The target is arsenate reductase from Rhodobacterales.

Target sequence: MKIFGLKNCDKCRAAKKALSAESIFDIKKNPIPTSILKEAYEKFGTALLNRNSTTWRALNLSERDQDQLSLMKKYPTLIKRPLIKTDDGRLFSGWNDRLKETIFS

Starting nanobody, numbered sequentially along the chain: QVQLVESGGALVQPGGSLRLSCAASGFTVRTYLMRWYRQAPGKEREWVAGMLPRGDATSYEDSVKGRFTISRDDARNTVYLQMNSLKPEDTAVYYCNVKLTPEYWGQGTQVTVSS

Computed backbone of the complex, before any changes:
Amino acid sequence: MKIFGLKNCDKCRAAKKALSAESIFDIKKNPIPTSILKEAYEKFGTALLNRNSTTWRALNLSERDQDQLSLMKKYPTLIKRPLIKTDDGRLFSGWNDRLKETIFS
Amino acid sequence: QVQLVESGGALVQPGGSLRLSCAASGFTVRTYLMRWYRQAPGKEREWVAGMLPRGDATSYEDSVKGRFTISRDDARNTVYLQMNSLKPEDTAVYYCNVKLTPEYWGQGTQVTVSS
């Protein structure tokens, strides 16, 4: 079980508690593995990108035209949190009660 | 060879209790997502409870929450479903499931709740 996010993120902490995860992978301290980010982008597409973040609003037009996978590698705070990978290899973006039920079923 | 064998199904009165067992062989229950499903006559098989590997994280379908408890005995390689405050609506064949490649099912055990 891997939870990618930030320790000060409420949804990340809720996911950690509900999933009994040992830790949250801090995406500001360590780069998310490229293979995991690529797999997540293939599954979620543009929904993985947090355009409501202050990081996104600070980008100029040239920066915003860059490849979205490259942008998320350069600016990890653009990645929607939490990103969850289960031991059976399933990926999930965000956290709510319906997602919790899906992870356990 | 992967095998799941459910047991403990019975006829009980409403308000009664049962404990179902799922004895596993060919894999270690601690390391996989273990689930209970049920199927009432003429209905689709529905998820009842799940237990994540390695930890104690569990989740339940809303209608059984607070009444049913999934647990695991790693030494016996067995998963349990403790069913309390049973209702006629709980009448079904109960199946144990492991999410492997491919996923595996037991043969089921019949639970009947009737006055």
């Amino acid at each position: 079980m891997k939870i990618f996010g930030l320790k000060n993120c409420d949804k990340c902490r809720a996911a950690k508690k509900a999933l009994s995860a040992e830790s949250i992978f801090d995406i500001k301290k360590n780069p998310i593995p490229t293979s995991i980010l690529k797999e997540a982008y293939e599954k979620f597409g543009t929904a993985l990108l947090n355009r409501n973040s202050t990081t996104w609003r600070a980008l100029n037009l040239s920066e915003r035209d860059q490849d979205q996978l490259s942008l998320m590698k350069k600016y990890p705070t653009l990645i929607k949190r939490p990103l969850i990978k289960t031991d059976d290899g399933r990926l999930f973006s965000g956290w709510n009660d319906r997602l919790k039920e899906t992870i356990f079923s | 060879q992967v095998q799941l064998v459910e047991s403990g199904g019975a006829l009980v009165q409403p308000g009664g209790s049962l404990r179902l067992s799922c004895a596993a062989s060919g894999f270690t229950v601690r390391t996989y997502l273990m689930r209970w499903y049920r199927q009432a006559p003429g209905k689709e098989r529905e998820w009842v409870a799940g237990m994540l590997p390695r930890g104690d994280a569990t989740s339940y379908e809303d209608s059984v929450k607070g009444r049913f408890t999934i647990s695991r005995d790693d030494a016996r390689n067995t998963v349990y479903l403790q069913m309390n405050s049973l209702k006629p609506e709980d009448t079904a064949v109960y199946y144990c499931n492991v999410k492997l490649t491919p996923e595996y099912w037991g043969q089921g055990t019949q639970v009947t709740v009737s006055s």

None of these binders has been made or tested, so all structures and binding effects are predictions.

Q: The binder's Ala57, in CDR2, rests against the target's Leu19 and Phe104. What does Ala57 to Ile do?

A: Predicted binding is reduced, and the starting sequence remains the working design. The variant cannot be placed reliably, perhaps because a branched side chain overfills the space.

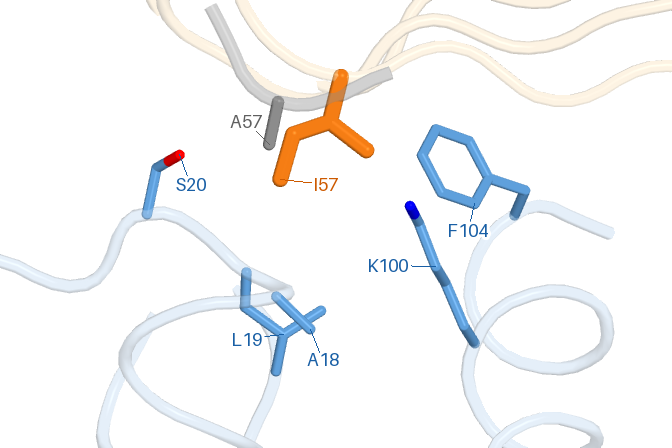
Ala57 to Ile near the target's Leu19 and Phe104, with the old side chain gray, the new one orange and target residues blue. The close-ups each come from a single predicted structure, whose polar contacts are dashed; the text follows the consensus of the predictions, so the two can differ.

Q: In CDR2, Gly55 has no steady contact and Ser59 touches the target's Phe104. How do Gly55 to Thr and Ser59 to Met fare together?

A: Predicted binding is improved, and both substitutions join the working design. Thr55 grazes the target's Leu19 and Ser20, while Met59 reaches Lys100 and Glu101 as well as Phe104. The broader packing probably helps, though neither substitution can be credited alone.

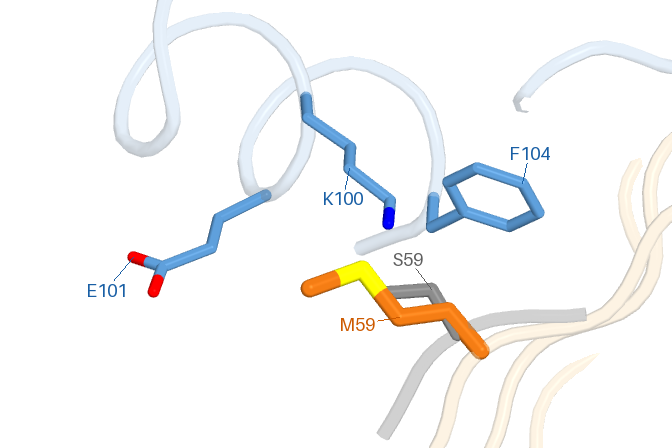
Ser59 to Met beside the target's Lys100, Glu101 and Phe104.

Q: Leu33, in CDR1, also leans on the target's Phe104. What about Leu33 to Phe?

A: The predicted effect is strongly negative, so Leu stays. No dependable binding mode emerges. Aromatic rings often pack well together, but this site may not accommodate the shape.

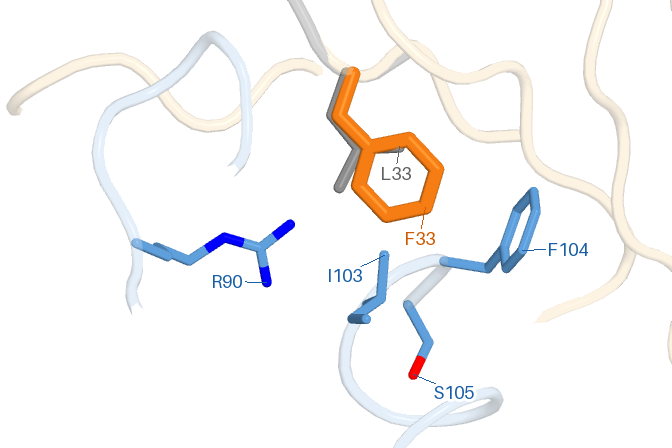
Leu33 to Phe, overlaid on the earlier pose, near the target's Arg90 and Phe104.

Q: Gly50 and Thr58, in CDR2, only brush the target's Phe104. What follows from Gly50 to Val with Thr58 to Ile?

A: The pair is expected to make a much weaker binder and is dropped. Its placement is uncertain. Crowding near Phe104 is plausible, from either substitution or both.

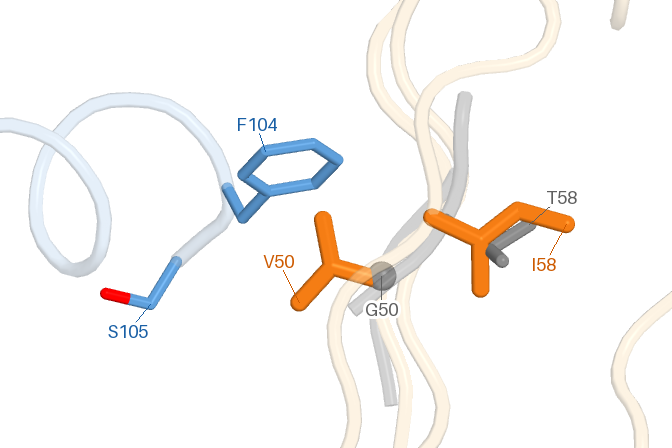
Gly50 to Val and Thr58 to Ile, overlaid on the earlier pose, by the target's Phe104 and Ser105.

Q: The binder's Met59 lies along the target's Lys100, Glu101 and Phe104. How does Met59 to Arg compare?

A: It comes out behind in the prediction, and Met is retained. The modelled complex is unreliable. Arg could pair with Glu101, but it also brings positive charge near Lys100 and probably suits Phe104 less well.

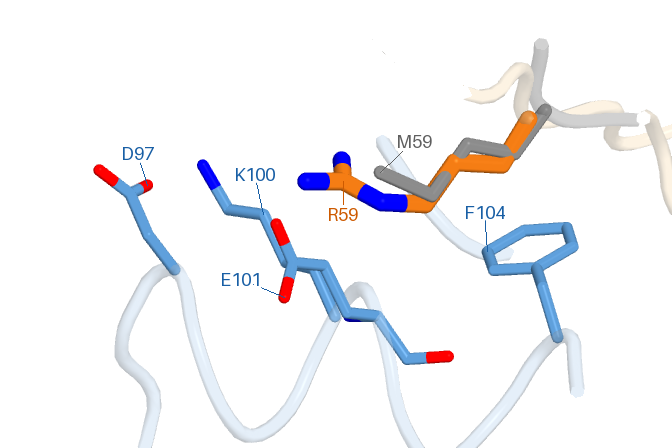
Met59 to Arg near the target's Lys100, Glu101 and Phe104.

Q: Leu52, in CDR2, nestles against the target's Leu19, Ile103 and Phe104. What happens with Leu52 to Met?

A: The substitution is predicted to diminish binding and is set aside. The binder has no well-defined position. Met is also hydrophobic, so the patch likely prefers Leu's particular shape.

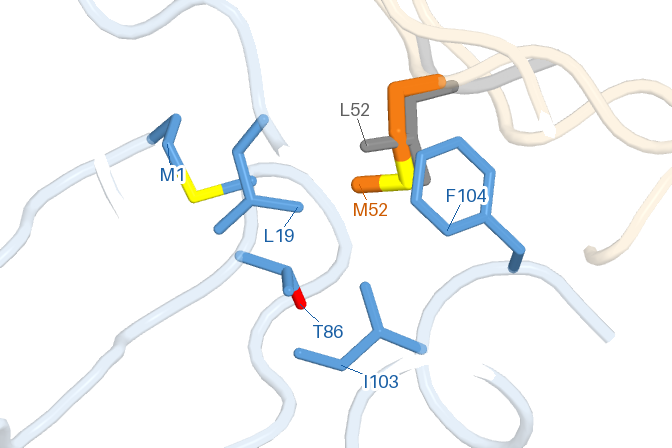
Leu52 to Met among the target's Leu19, Ile103 and Phe104.

Q: Next to Leu52, the binder's Pro53 touches the target's Asp87. What if Leu52 to Met is combined with Pro53 to Arg?

A: Predicted binding is sharply reduced, and neither is kept. Again the complex is poorly defined. The loss exceeds that from Met52 alone, suggesting that Arg53 fits badly despite the nearby negative charge.

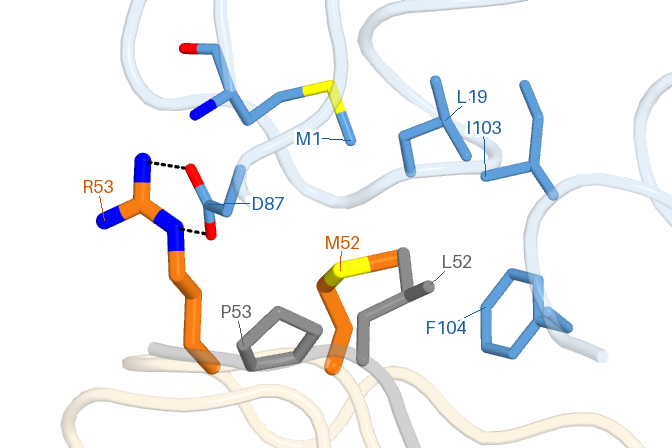
Leu52 to Met and Pro53 to Arg near the target's Leu19, Asp87 and Phe104.

Q: Arg54, in CDR2, forms a salt bridge with the target's Asp87. What is the effect of Arg54 to Val?

A: The predicted effect is positive, and Val54 enters the working design. It packs against Asp87, while the binder's Pro53 gains contact with the target's Asp88 and Thr55 with its Met1. Exposed salt bridges are often worth little, and a compact residue may let the loop settle closer.

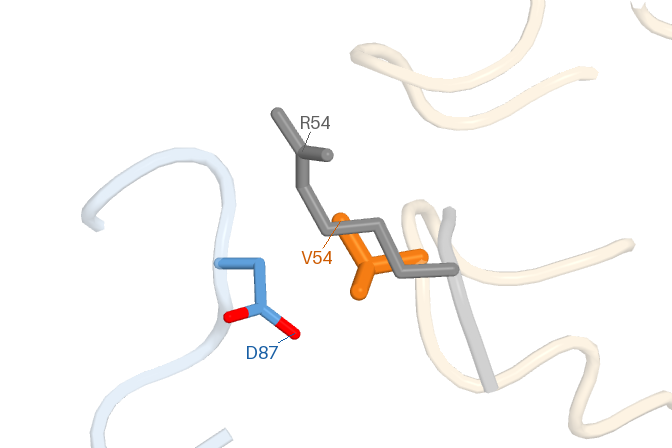
Arg54 to Val beside the target's Asp87.

Q: Arg35, in CDR1, touches the target's terminal Ser105 and hydrogen-bonds to its backbone. Pro53 sits against the target's Asp87 and Asp88. How do Arg35 to Lys and Pro53 to Ala fare?

A: Together they are predicted to boost binding, and both carry forward. Lys35 still touches Ser105 but without the hydrogen bond, and Ala53 only skims the aspartates. These lighter contacts do not explain the gain, and the substitutions were not tried separately.

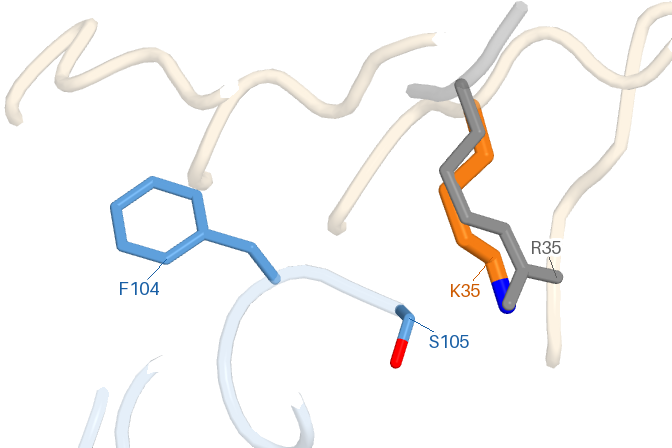
Arg35 to Lys near the target's Phe104 and Ser105.

Q: The binder's Leu52 still meets the target's Leu19, Ile103 and Phe104. What does Leu52 to Gly do?

A: This variant falls far behind in the prediction, so Leu remains. No clear docking arrangement is found. Removing the side chain presumably leaves the hydrophobic patch uncovered and loosens the loop.

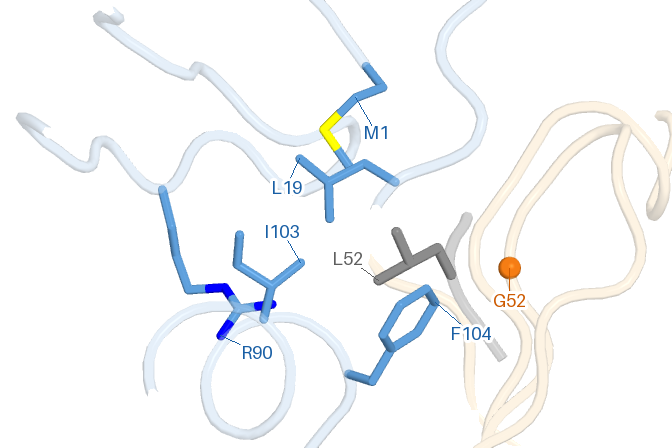
Leu52 to Gly near the target's Leu19, Ile103 and Phe104.

Q: The binder's Leu33 now contacts the target's Phe104 and Ser105. What comes of Leu33 to Lys?

A: Predicted binding drops steeply, and the substitution is discarded. Lys33 keeps touching Phe104 and hydrogen-bonds to the backbone of the target's Ile103 and Ser105, but sits near the like-charged Arg90. Elsewhere, the binder's framework Trp47 loses its hydrogen bond to the Phe104 backbone, Leu52 parts from the target's Leu19, and Thr55 from Met1. Repulsion and disturbed packing probably outweigh the new bonds.

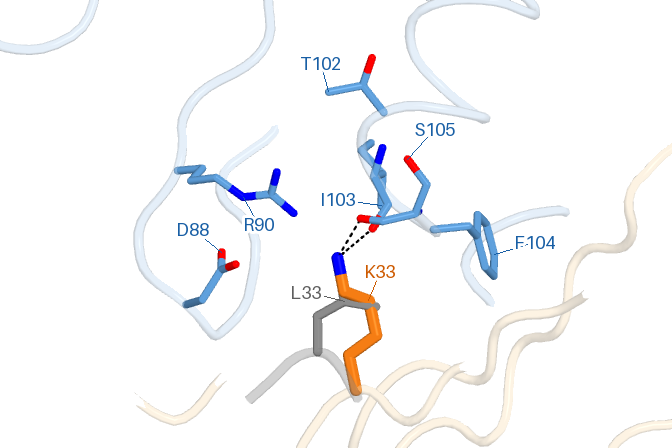
Leu33 to Lys among the target's Arg90, Ile103, Phe104 and Ser105.

Q: The binder's Ala53 lightly touches the target's Asp87 and Asp88. What about Ala53 to Asp?

A: It is expected to be a far weaker binder, and Ala stays. The pose is uncertain, but placing a carboxylate beside these acidic residues is likely repulsive.

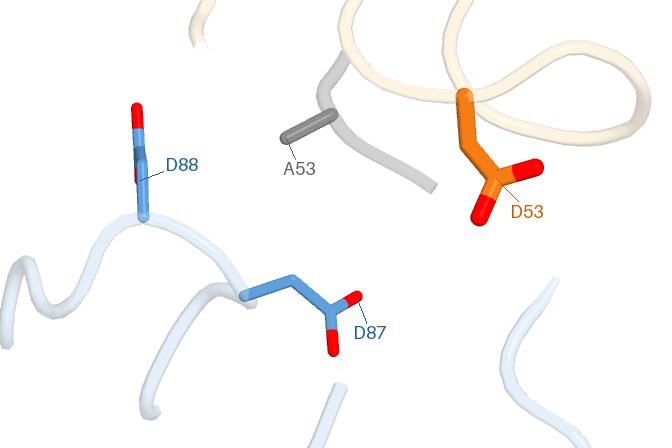
Ala53 to Asp, overlaid on the earlier pose, beside the target's Asp87 and Asp88.

Q: The binder's Thr55 now rests on the target's Met1 and Ser20 and hydrogen-bonds to the Leu19 backbone. How does Thr55 to Asp fare?

A: The predicted effect is heavily negative, so Thr is kept. The variant has no trustworthy placement. Asp lacks Thr's methyl and hydroxyl groups, which may supply the packing and the hydrogen bond.

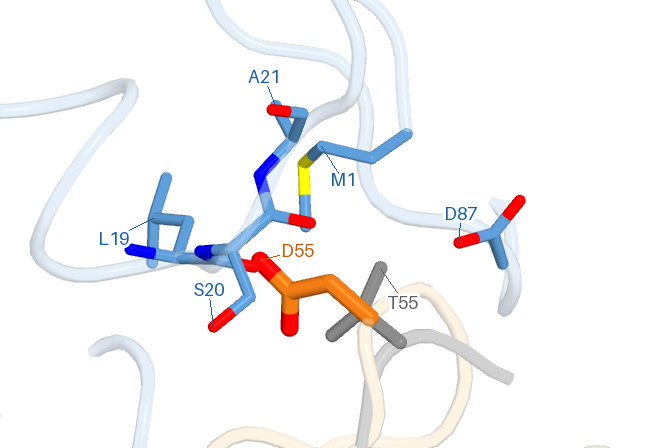
Thr55 to Asp, overlaid on the earlier pose, near the target's Met1, Leu19 and Ser20.

Q: The binder's Leu33 and Leu52 both touch the target's Phe104, with Leu33 also reaching Ser105, and Leu52 reaching Leu19 and Ile103. What do Leu33 to Glu and Leu52 to Ile do?

A: Predicted binding is greatly reduced, and both leucines remain. The interface cannot be modelled with confidence. Glu adds charge beside a hydrophobic ring and Ile shifts the branch point, so either could be responsible.

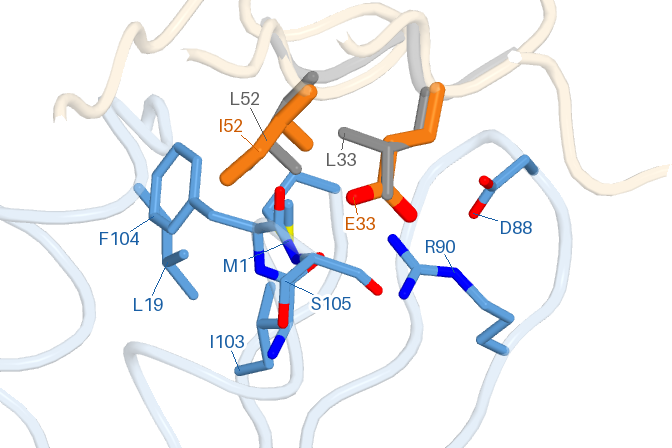
Leu33 to Glu and Leu52 to Ile, overlaid on the earlier pose, around the target's Leu19, Arg90 and Phe104.

Q: Asp56, in CDR2, makes no lasting contact with the target. What is the effect of Asp56 to Gly?

A: It comes out ahead in the prediction and joins the working design. Gly56 has no steady partner either, so contacts offer no explanation. Glycine's backbone freedom may ease the loop's turn.

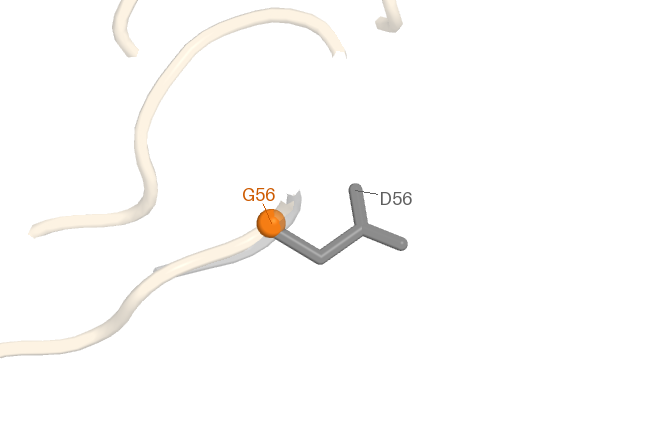
Asp56 to Gly, with no target residue close enough to be drawn.

Q: The binder's Met59 still spans the target's Lys100, Glu101 and Phe104. What happens with Met59 to Pro?

A: The change is predicted to diminish binding severely, so Met stays. No reliable complex results. Pro lacks Met's reach and may distort the binder's strand.

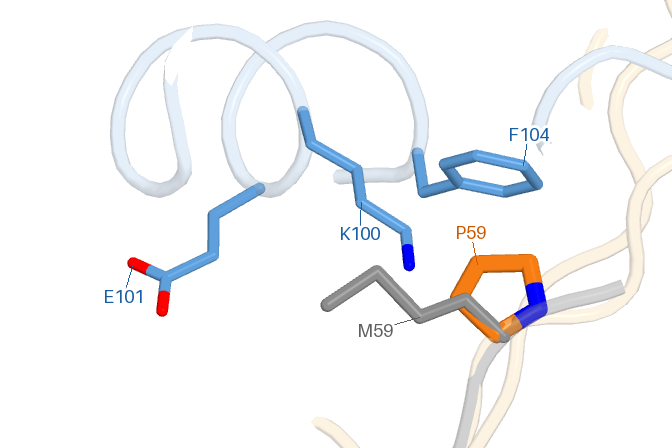
Met59 to Pro, overlaid on the earlier pose, near the target's Lys100, Glu101 and Phe104.

Q: The binder's Gly50 just grazes the target's Phe104. How does Gly50 to Leu compare?

A: It lands far behind in the prediction and is not adopted. Its position on the target is unclear. Leu probably takes up space that Phe104 needs, which would also fit the earlier Val50 variant.

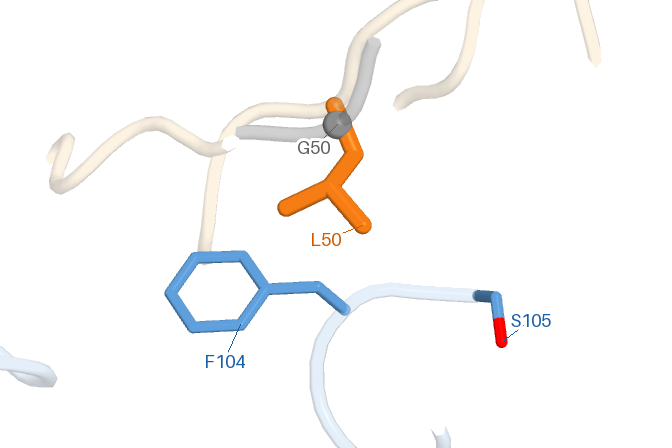
Gly50 to Leu, overlaid on the earlier pose, by the target's Phe104 and Ser105.

Q: With Gly50 skimming the target's Phe104, and Thr55 engaging its Met1, Leu19 and Ser20, what do Gly50 to Ala and Thr55 to Asn do?

A: The pair is expected to bind much more weakly, leaving the working design as it was. The binding mode is unresolved. Even a methyl may crowd Phe104, or Asn may fail to replace Thr's contacts.

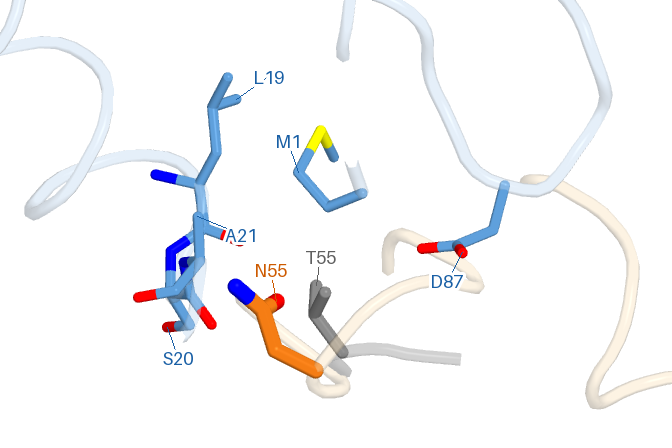
Thr55 to Asn, overlaid on the earlier pose, near the target's Met1, Leu19 and Ser20.

The best design overall carries Arg35 to Lys, Pro53 to Ala, Arg54 to Val, Gly55 to Thr, Asp56 to Gly and Ser59 to Met. It is predicted to bind far better than the start, with a confidently modelled interface.

Final sequence: QVQLVESGGALVQPGGSLRLSCAASGFTVRTYLMKWYRQAPGKEREWVAGMLAVTGATMYEDSVKGRFTISRDDARNTVYLQMNSLKPEDTAVYYCNVKLTPEYWGQGTQVTVSS

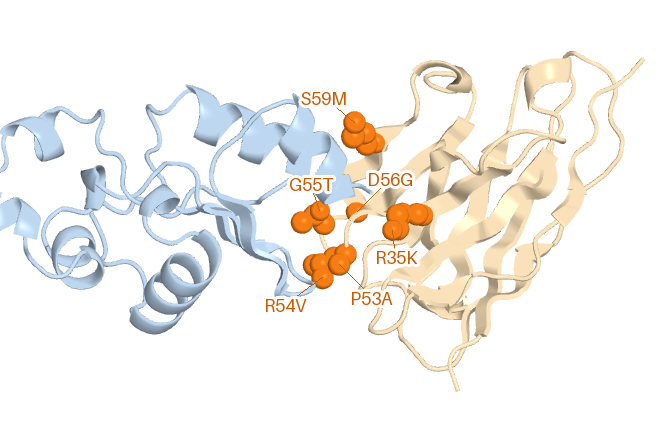
The final complex, with the target pale blue, the binder pale orange and side chains that differ from the start as orange spheres.

The predictions favor a close, mostly hydrophobic fit around the target's Phe104 and the neighboring Leu19 and Ile103. On the binder, that means Leu at 33 and 52, a long, uncharged Met at 59, and little bulk at Gly50 and Ala57. Trp47 hydrogen-bonds to the Phe104 backbone and, with Lys35, cradles the target's Ser105.

Facing the target's Asp87 and Asp88, compact, neutral residues are preferred, Ala at 53 and Val at 54, even at the cost of a salt bridge. Thr suits position 55, against the target's Met1, Leu19 and Ser20, and Gly suits 56. The predictions discourage charge at binder positions 33, 53, 55 and 59, proline at 59, larger side chains at 50 and 57, and even conservative replacements for the leucines at 33 and 52.